Editing a nanobody against ferritin

The target is ferritin from Spirochaetota.

Target sequence: MLSQKMIDRINLQINREMYSAYLYLAMSAKMKELGYTGVGKWLTAQYHEEMFHAIKFAEYLHDQNAEVSYTKIDRPEFKEKEIKPLFQHVLAHEESVTASIREIMELAIAEKDYATQILAQWYIDEQVEEEKNAIEIIQKIDLLGNSPQGLYLLDAELGRRESSVPLDFNKI

Starting nanobody: QLQLVESGGGLVQAGGSLRLSCTASGSTNYMGWFRQGPGKEREFVAVIDVRSGTLYYVDSVKGRFTISRDNAKNTLYLQMNSLKSEDTAVYYCAATGRRYNQKTYWGKGTRVTVSS

In silico complex, binder last:
């Protein structure tokens, strides 16, 4: 059975994952408004993946007979109007989520909570990929984003991203 | 520090061909060719994602230019066929390192002149 401390920590993480989803959805809206339709589609796909991350934690609490408690999600805050600083913000945000996931792992280790350690490993692997993807996009922007044609090609490529999250409206 | 060494520029008649080379001193994630014509801004010509092999070309060179890379030699090539006078420019090699905080590195450039 989960400790109350772990239940509270996972509920906090659900809130943080939903904030990430809100942030990416808000960024998507701004990029579409500015004509970066492909970047917007990429960010919408990321929004779906962050919602899946939140739901996966909630399903784990259900499986552990623990209470899920949804709380206020802060307004997304960002000022970026250019794709490079925007993706630098994405990388920094993902780095903060990585640190947050590590705190769950540290608590799980301290409590000898082996089931939560297995769950946290999944999220650790996800964060490695999230940071790698952001870094590679920033490098593409450095080479392609300084000309209108390069920027168009990059935007089109990012817009070809499809969500890898299974959409099953019978779950949650 | 990543160093880029370019070669292969020169004078060629319209319709001719040239091959540019660029050797990188270390590992790269992306490499590319850029050019700056007289009185123009520097523009990308072709870029390669070193890991996936994905290629990007500016529309004006599609079907005429081919970017390629020899991974063992860490060398980037640009095969330029069916050259036109508007291809006259200084061509620069560029690369990014493995980490996002590394600068974009630039070669010194090699001049390509296409005469009619």

Nothing here is measured in a lab: every structure and every effect on binding is a computed prediction.

What is the expected affinity change when the binder takes the edit Y30K?

Prediction: a large decrease. The binder's Tyr30 (numbered sequentially, with no antibody scheme) rests against Gln139, Lys140 and Leu143 on a target helix. With lysine there, the binder has no reliable modelled placement. Losing the ring probably costs packing, and a positive charge may be unwelcome beside the target's Lys140. The starting design remains the baseline, the best design so far, on which each step builds.

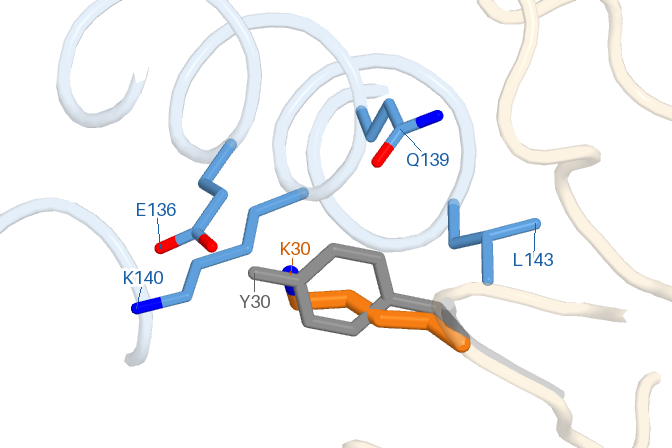
Y30K is laid onto the earlier pose, with the old side chain gray, the new one orange, and target Glu136, Gln139, Lys140 and Leu143 blue. Dashes in these pictures mark polar contacts in a single prediction; only those that persist from model to model count as bonds in the text.

Would skipping Y30E/R98N mean missing a better binder?

Prediction: no, expected binding falls sharply. Binder Arg98 only grazes the target's Gln139, whereas Tyr30 lies against the helix, and the variant yields no trustworthy pose. Glutamate could in principle pair with target Lys140, but it cannot offer a ring's broad surface. That loss is the likelier cause, although this step does not separate the edits.

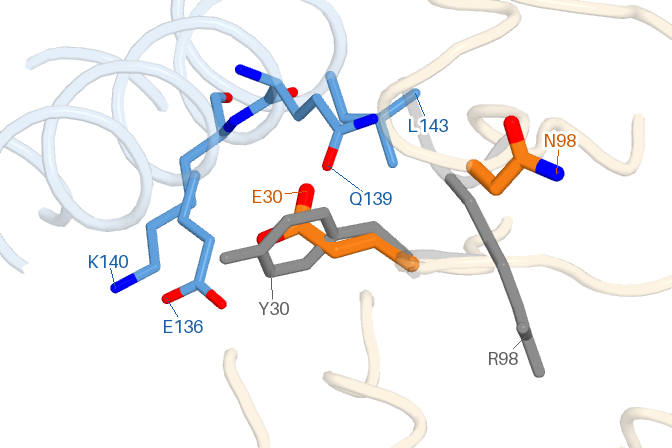
Y30E/R98N is laid onto the earlier pose beside target Glu136, Gln139, Lys140 and Leu143.

Is Y30F favourable or unfavourable for binding?

Prediction: favourable, with better computed affinity. Phenylalanine is tyrosine without the hydroxyl. It keeps the contacts with target Gln139, Lys140 and Leu143 and also meets Glu136. Even charged and polar side chains have carbon-rich stems, and a fully nonpolar ring may settle against these more easily, with no hydroxyl to pull out of water. Y30F joins the baseline.

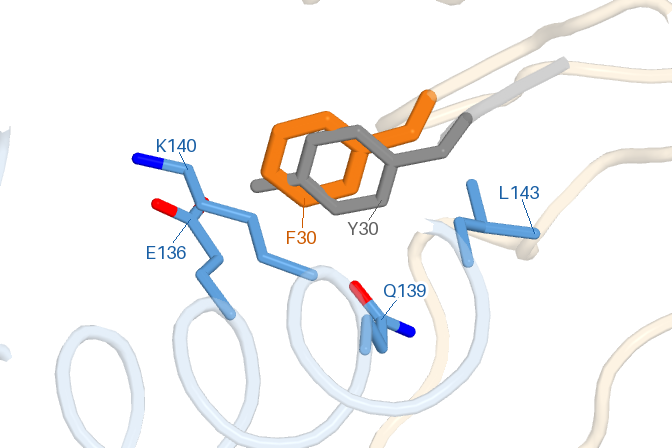
Y30F is shown with target Glu136, Gln139, Lys140 and Leu143.

If R98K is made, does binding suffer?

Prediction: no, it is expected to hold steady. Position 98 lies in the binder's third variable loop, CDR3, and neither arginine nor lysine makes a lasting contact with the target. Exchanging one positive side chain for another here seems to matter little, and the baseline keeps Arg98.

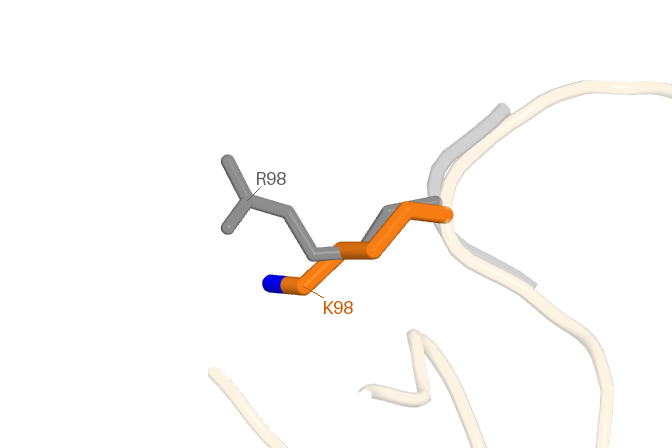
R98K is shown with no target residue near enough to draw.

Does N29S/F30E give better affinity than the baseline has?

Prediction: no, modelled affinity is far poorer. In the baseline, binder Asn29 hydrogen-bonds to target Gln139 while Phe30 covers the helix next to it. The variant cannot be placed with confidence. Serine may be too short to keep the bond, and glutamate replaces the ring with a charge, so either edit or both could be responsible.

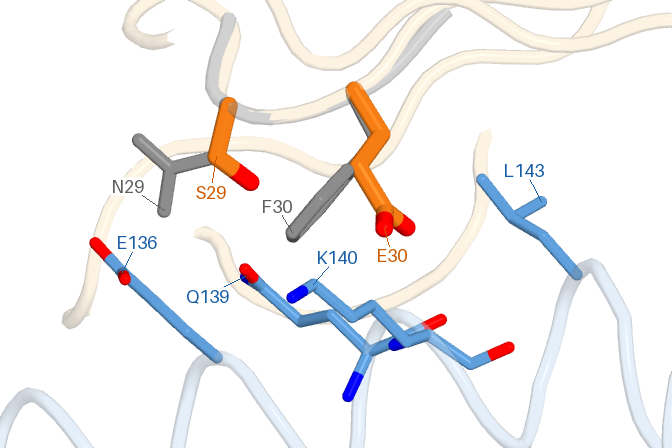
N29S/F30E is laid onto the earlier pose beside target Glu136, Gln139, Lys140 and Leu143.

Is the effect of A94V/T104Q on affinity positive, negative or null?

Prediction: strongly negative. These binder residues flank CDR3, with Ala94 just brushing target Leu143 and Thr104 just brushing target Asp142 and Leu143. After the edits, no dependable pose emerges. Such light contacts do not explain so large a loss, though bigger side chains might crowd the interface or shift the loop.

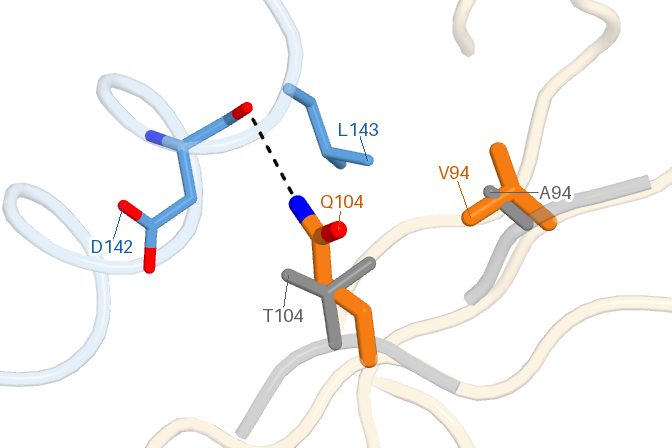
A94V/T104Q is shown with target Asp142 and Leu143.

What affinity change is expected from R51K/Y100R?

Prediction: an increase. Binder Tyr100 leans on target Ile135. Arginine keeps that contact and adds salt bridges to target Glu95 and Glu131, a good match for a side chain with a nonpolar stem and a positive tip. Meanwhile, binder Lys51 lacks the salt bridge that Arg51 makes to target Glu136, and it stays near the like charge of target Lys132. The contacts suggest Arg100 supplies the gain, but neither edit is tried alone. Both enter the baseline.

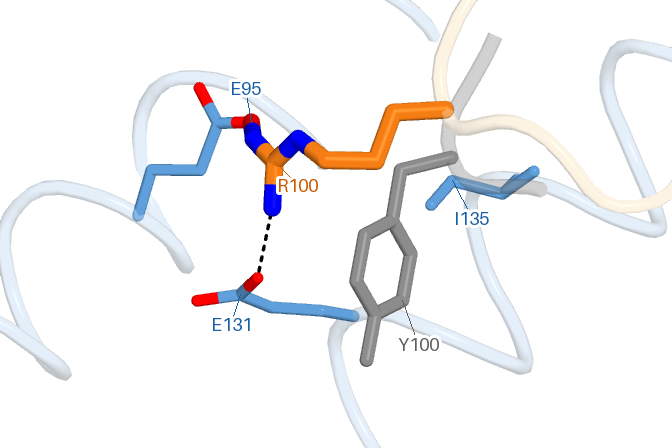
Y100R is shown with target Glu95, Glu131 and Ile135.

Would passing over Y56I/G97N mean missing a better binder?

Prediction: no, computed binding declines steeply. Binder Tyr56 lies against target Leu144 and hydrogen-bonds to Glu157, while binder Gly97 makes a backbone hydrogen bond to target Gln139. The variant's placement is uncertain. Isoleucine has neither tyrosine's ring nor its hydroxyl, and asparagine may not fit where a small, flexible glycine does. The share of each is unknown.

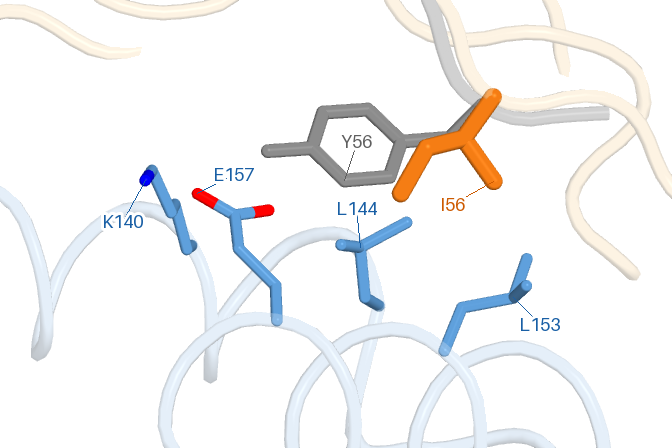
Y56I is laid onto the earlier pose beside target Lys140, Leu144, Leu153 and Glu157.

Is N101D favourable or unfavourable for binding?

Prediction: neither, it looks neutral. Binder Asn101 makes only glancing contact with target Gln139, and aspartate has no steady partner. Elsewhere, binder Lys51 gains a salt bridge to target Glu136, yet this brings no clear overall benefit. The baseline keeps Asn101.

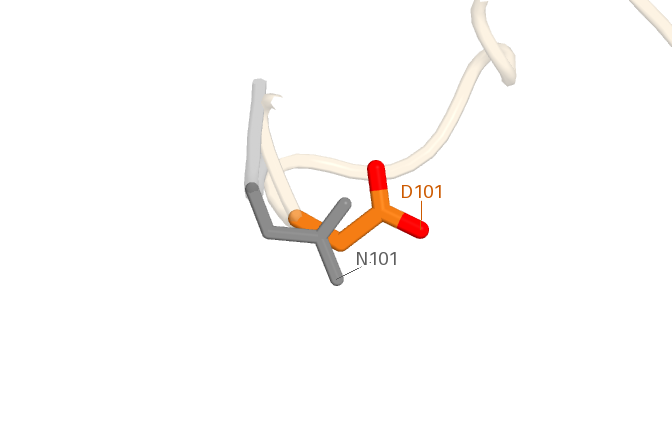
N101D is shown with no target residue close enough to draw.

If T96M/N101E is made, does binding suffer?

Prediction: yes, modelled binding weakens. Binder Met96 touches target Gln139 and Leu143 just as Thr96 does, and binder Glu101 finds no lasting contact. The binder's Asp49 gains a salt bridge to target Lys140, but its Val47 loses target Leu143 and its Tyr56 loses the hydrogen bond to target Glu157. The longer methionine may nudge the binder out of position, though it is not tested alone. Neither edit is kept.

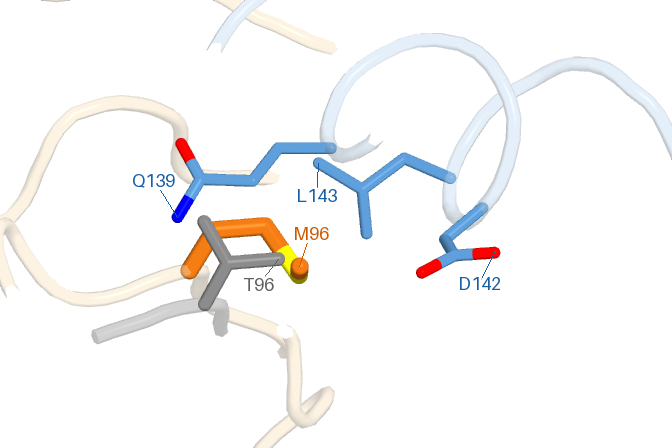
T96M is shown with target Gln139, Asp142 and Leu143.

Does N29H give better affinity than the baseline has?

Prediction: no, expected affinity is much poorer. Binder Asn29 both touches and hydrogen-bonds to target Gln139, and with histidine there is no convincing pose. Because this is a single edit, the loss belongs to position 29. Histidine can form hydrogen bonds too, so its bulk or geometry is the more plausible problem.

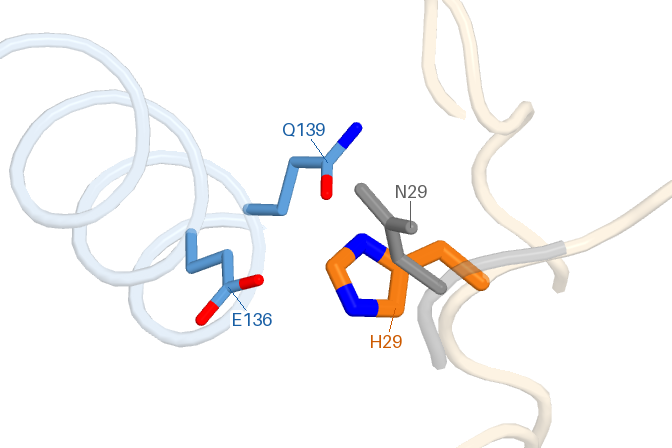
N29H is shown with target Glu136 and Gln139.

Is the effect of F30D on affinity positive, negative or null?

Prediction: negative, by a wide margin. Binder Phe30 spans target Glu136, Gln139, Lys140 and Leu143, whereas the aspartate variant has no reliable placement. Every variant with a charge at position 30, of either sign, has now fared badly. This patch appears to reward a broad, uncharged surface.

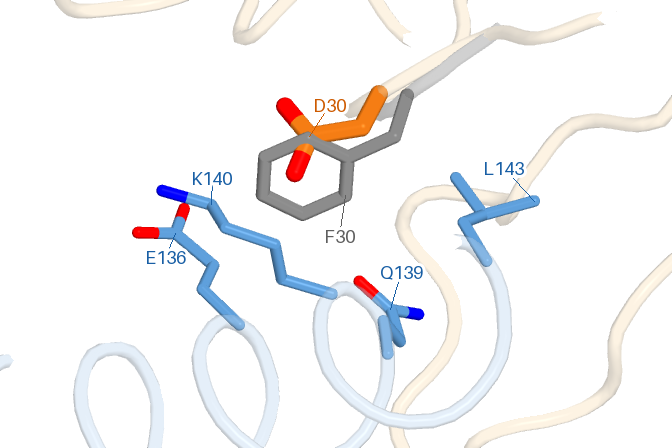
F30D is shown with target Glu136, Gln139, Lys140 and Leu143.

What is the expected affinity change for N29H/Y56G?

Prediction: a large decrease. The edits replace the asparagine bonded to target Gln139 and remove the tyrosine side chain that meets target Leu144 and Glu157, leaving the pose unresolved. N29H is already very damaging alone, so this step cannot show what losing binder Tyr56 costs.

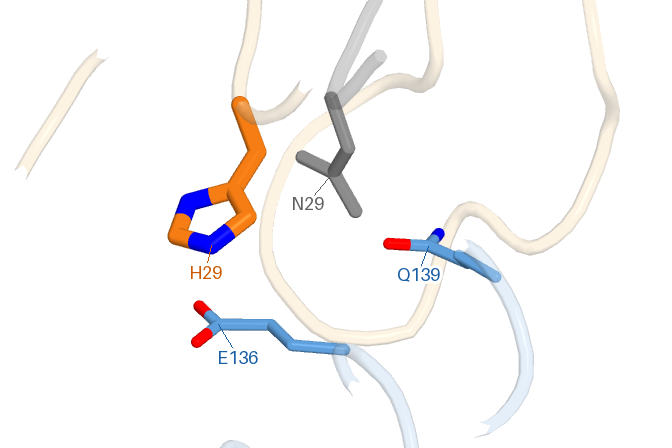
N29H is shown beside target Glu136 and Gln139.

Would leaving out R99Y/Q102L mean missing a better binder?

Prediction: yes, this variant is expected to bind better. Binder Gln102 contacts target Ile138, and leucine reaches both Ile138 and Ile135. Those isoleucines sit about a helical turn apart, forming a nonpolar patch that should suit leucine better than a polar amide. Binder position 99 only skims target Ile135 and Gln139, as either arginine or tyrosine. Leucine is thus the likelier contributor, though the pair is only tested together. Both edits join the baseline.

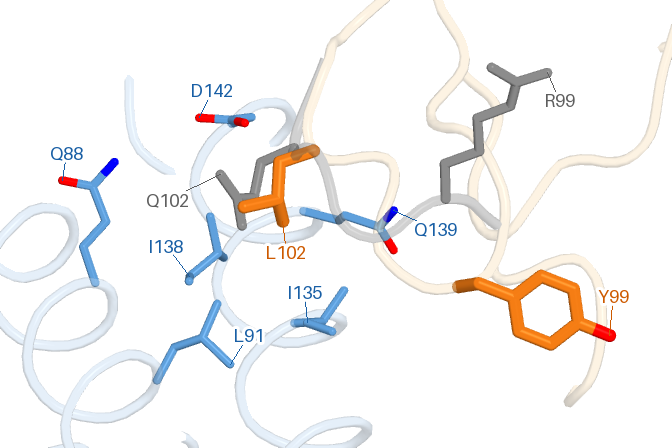
R99Y/Q102L is shown with target Gln88, Leu91, Ile135, Ile138, Gln139 and Asp142.

Is N29H/G97Y favourable or unfavourable for binding?

Prediction: highly unfavourable. Binder His29 still hydrogen-bonds to target Gln139, though its packing moves from that residue to Glu136, and binder Tyr97 keeps glycine's backbone bond to Gln139. These small shifts do not explain the size of the drop. It agrees with the earlier N29H result and leaves the effect of G97Y unknown.

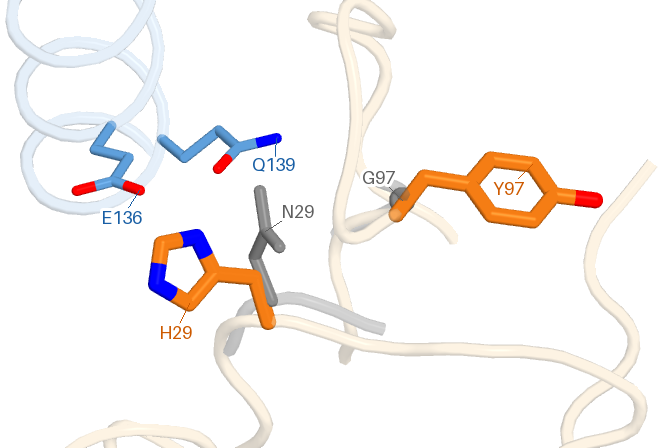
N29H/G97Y is shown with target Glu136 and Gln139.

If N101D is made on the current baseline, does binding suffer?

Prediction: no, computed binding stays about level. Binder Asn101 now makes a backbone hydrogen bond to target Gln139, and aspartate preserves it, as is reasonable for a bond made through the main chain. The edit is not carried forward.

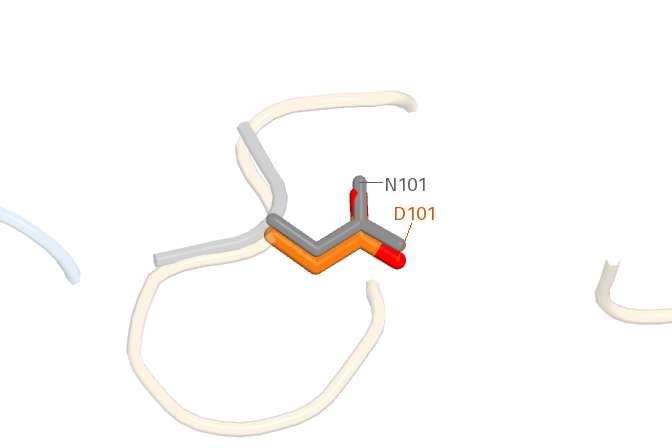
N101D is shown without target residues, none being near enough to draw.

The best design overall carries Y30F/R51K/R99Y/Y100R/Q102L. It is predicted to bind far better than the starting nanobody, with moderate confidence in the modelled interface.

Final nanobody: QLQLVESGGGLVQAGGSLRLSCTASGSTNFMGWFRQGPGKEREFVAVIDVKSGTLYYVDSVKGRFTISRDNAKNTLYLQMNSLKSEDTAVYYCAATGRYRNLKTYWGKGTRVTVSS

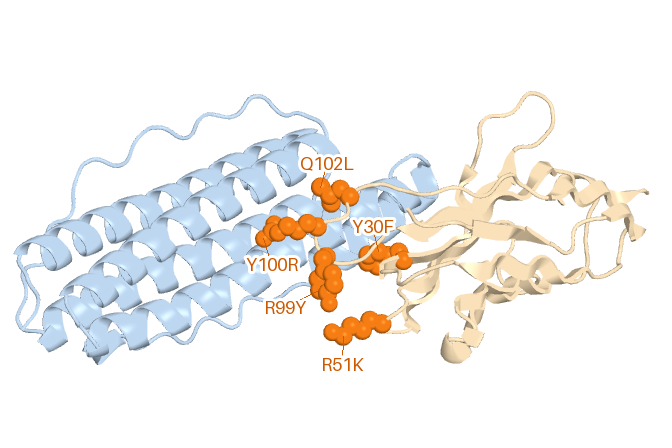
The final complex is shown with the target pale blue, the binder pale orange, and side chains that differ from the start as orange spheres.

The predictions favour a binder that covers the target's exposed leucines with nonpolar side chains. The binder's Phe30, Phe34, Val47 and Thr96 gather around target Leu143, while its Phe44 and Tyr56 cover target Leu144 and Leu153, the tyrosine also bonding to Glu157. The evidence is strongest at binder position 30, where phenylalanine beats tyrosine. Positions 34, 44 and 47 are never edited, so their roles rest on modelled contacts alone.

Around target Gln139, the predictions favour compact binder residues: Asn29 and Gly97 for hydrogen bonds, and Thr96 for packing. Further along CDR3, they favour designs with Arg100 reaching target Glu95 and Glu131, and Leu102 against target Ile135 and Ile138, although each arrives with a partner edit. Binder positions 98 and 101 tolerate conservative swaps without gain.

The clearest things to avoid in the binder are a charge at position 30 and histidine at 29. On the weaker evidence of paired edits, the predictions also disfavour replacing Tyr56 or enlarging residues 94, 96, 97 and 104. A new salt bridge does not guarantee better predicted binding, particularly when existing packing and hydrogen bonds are lost along the way.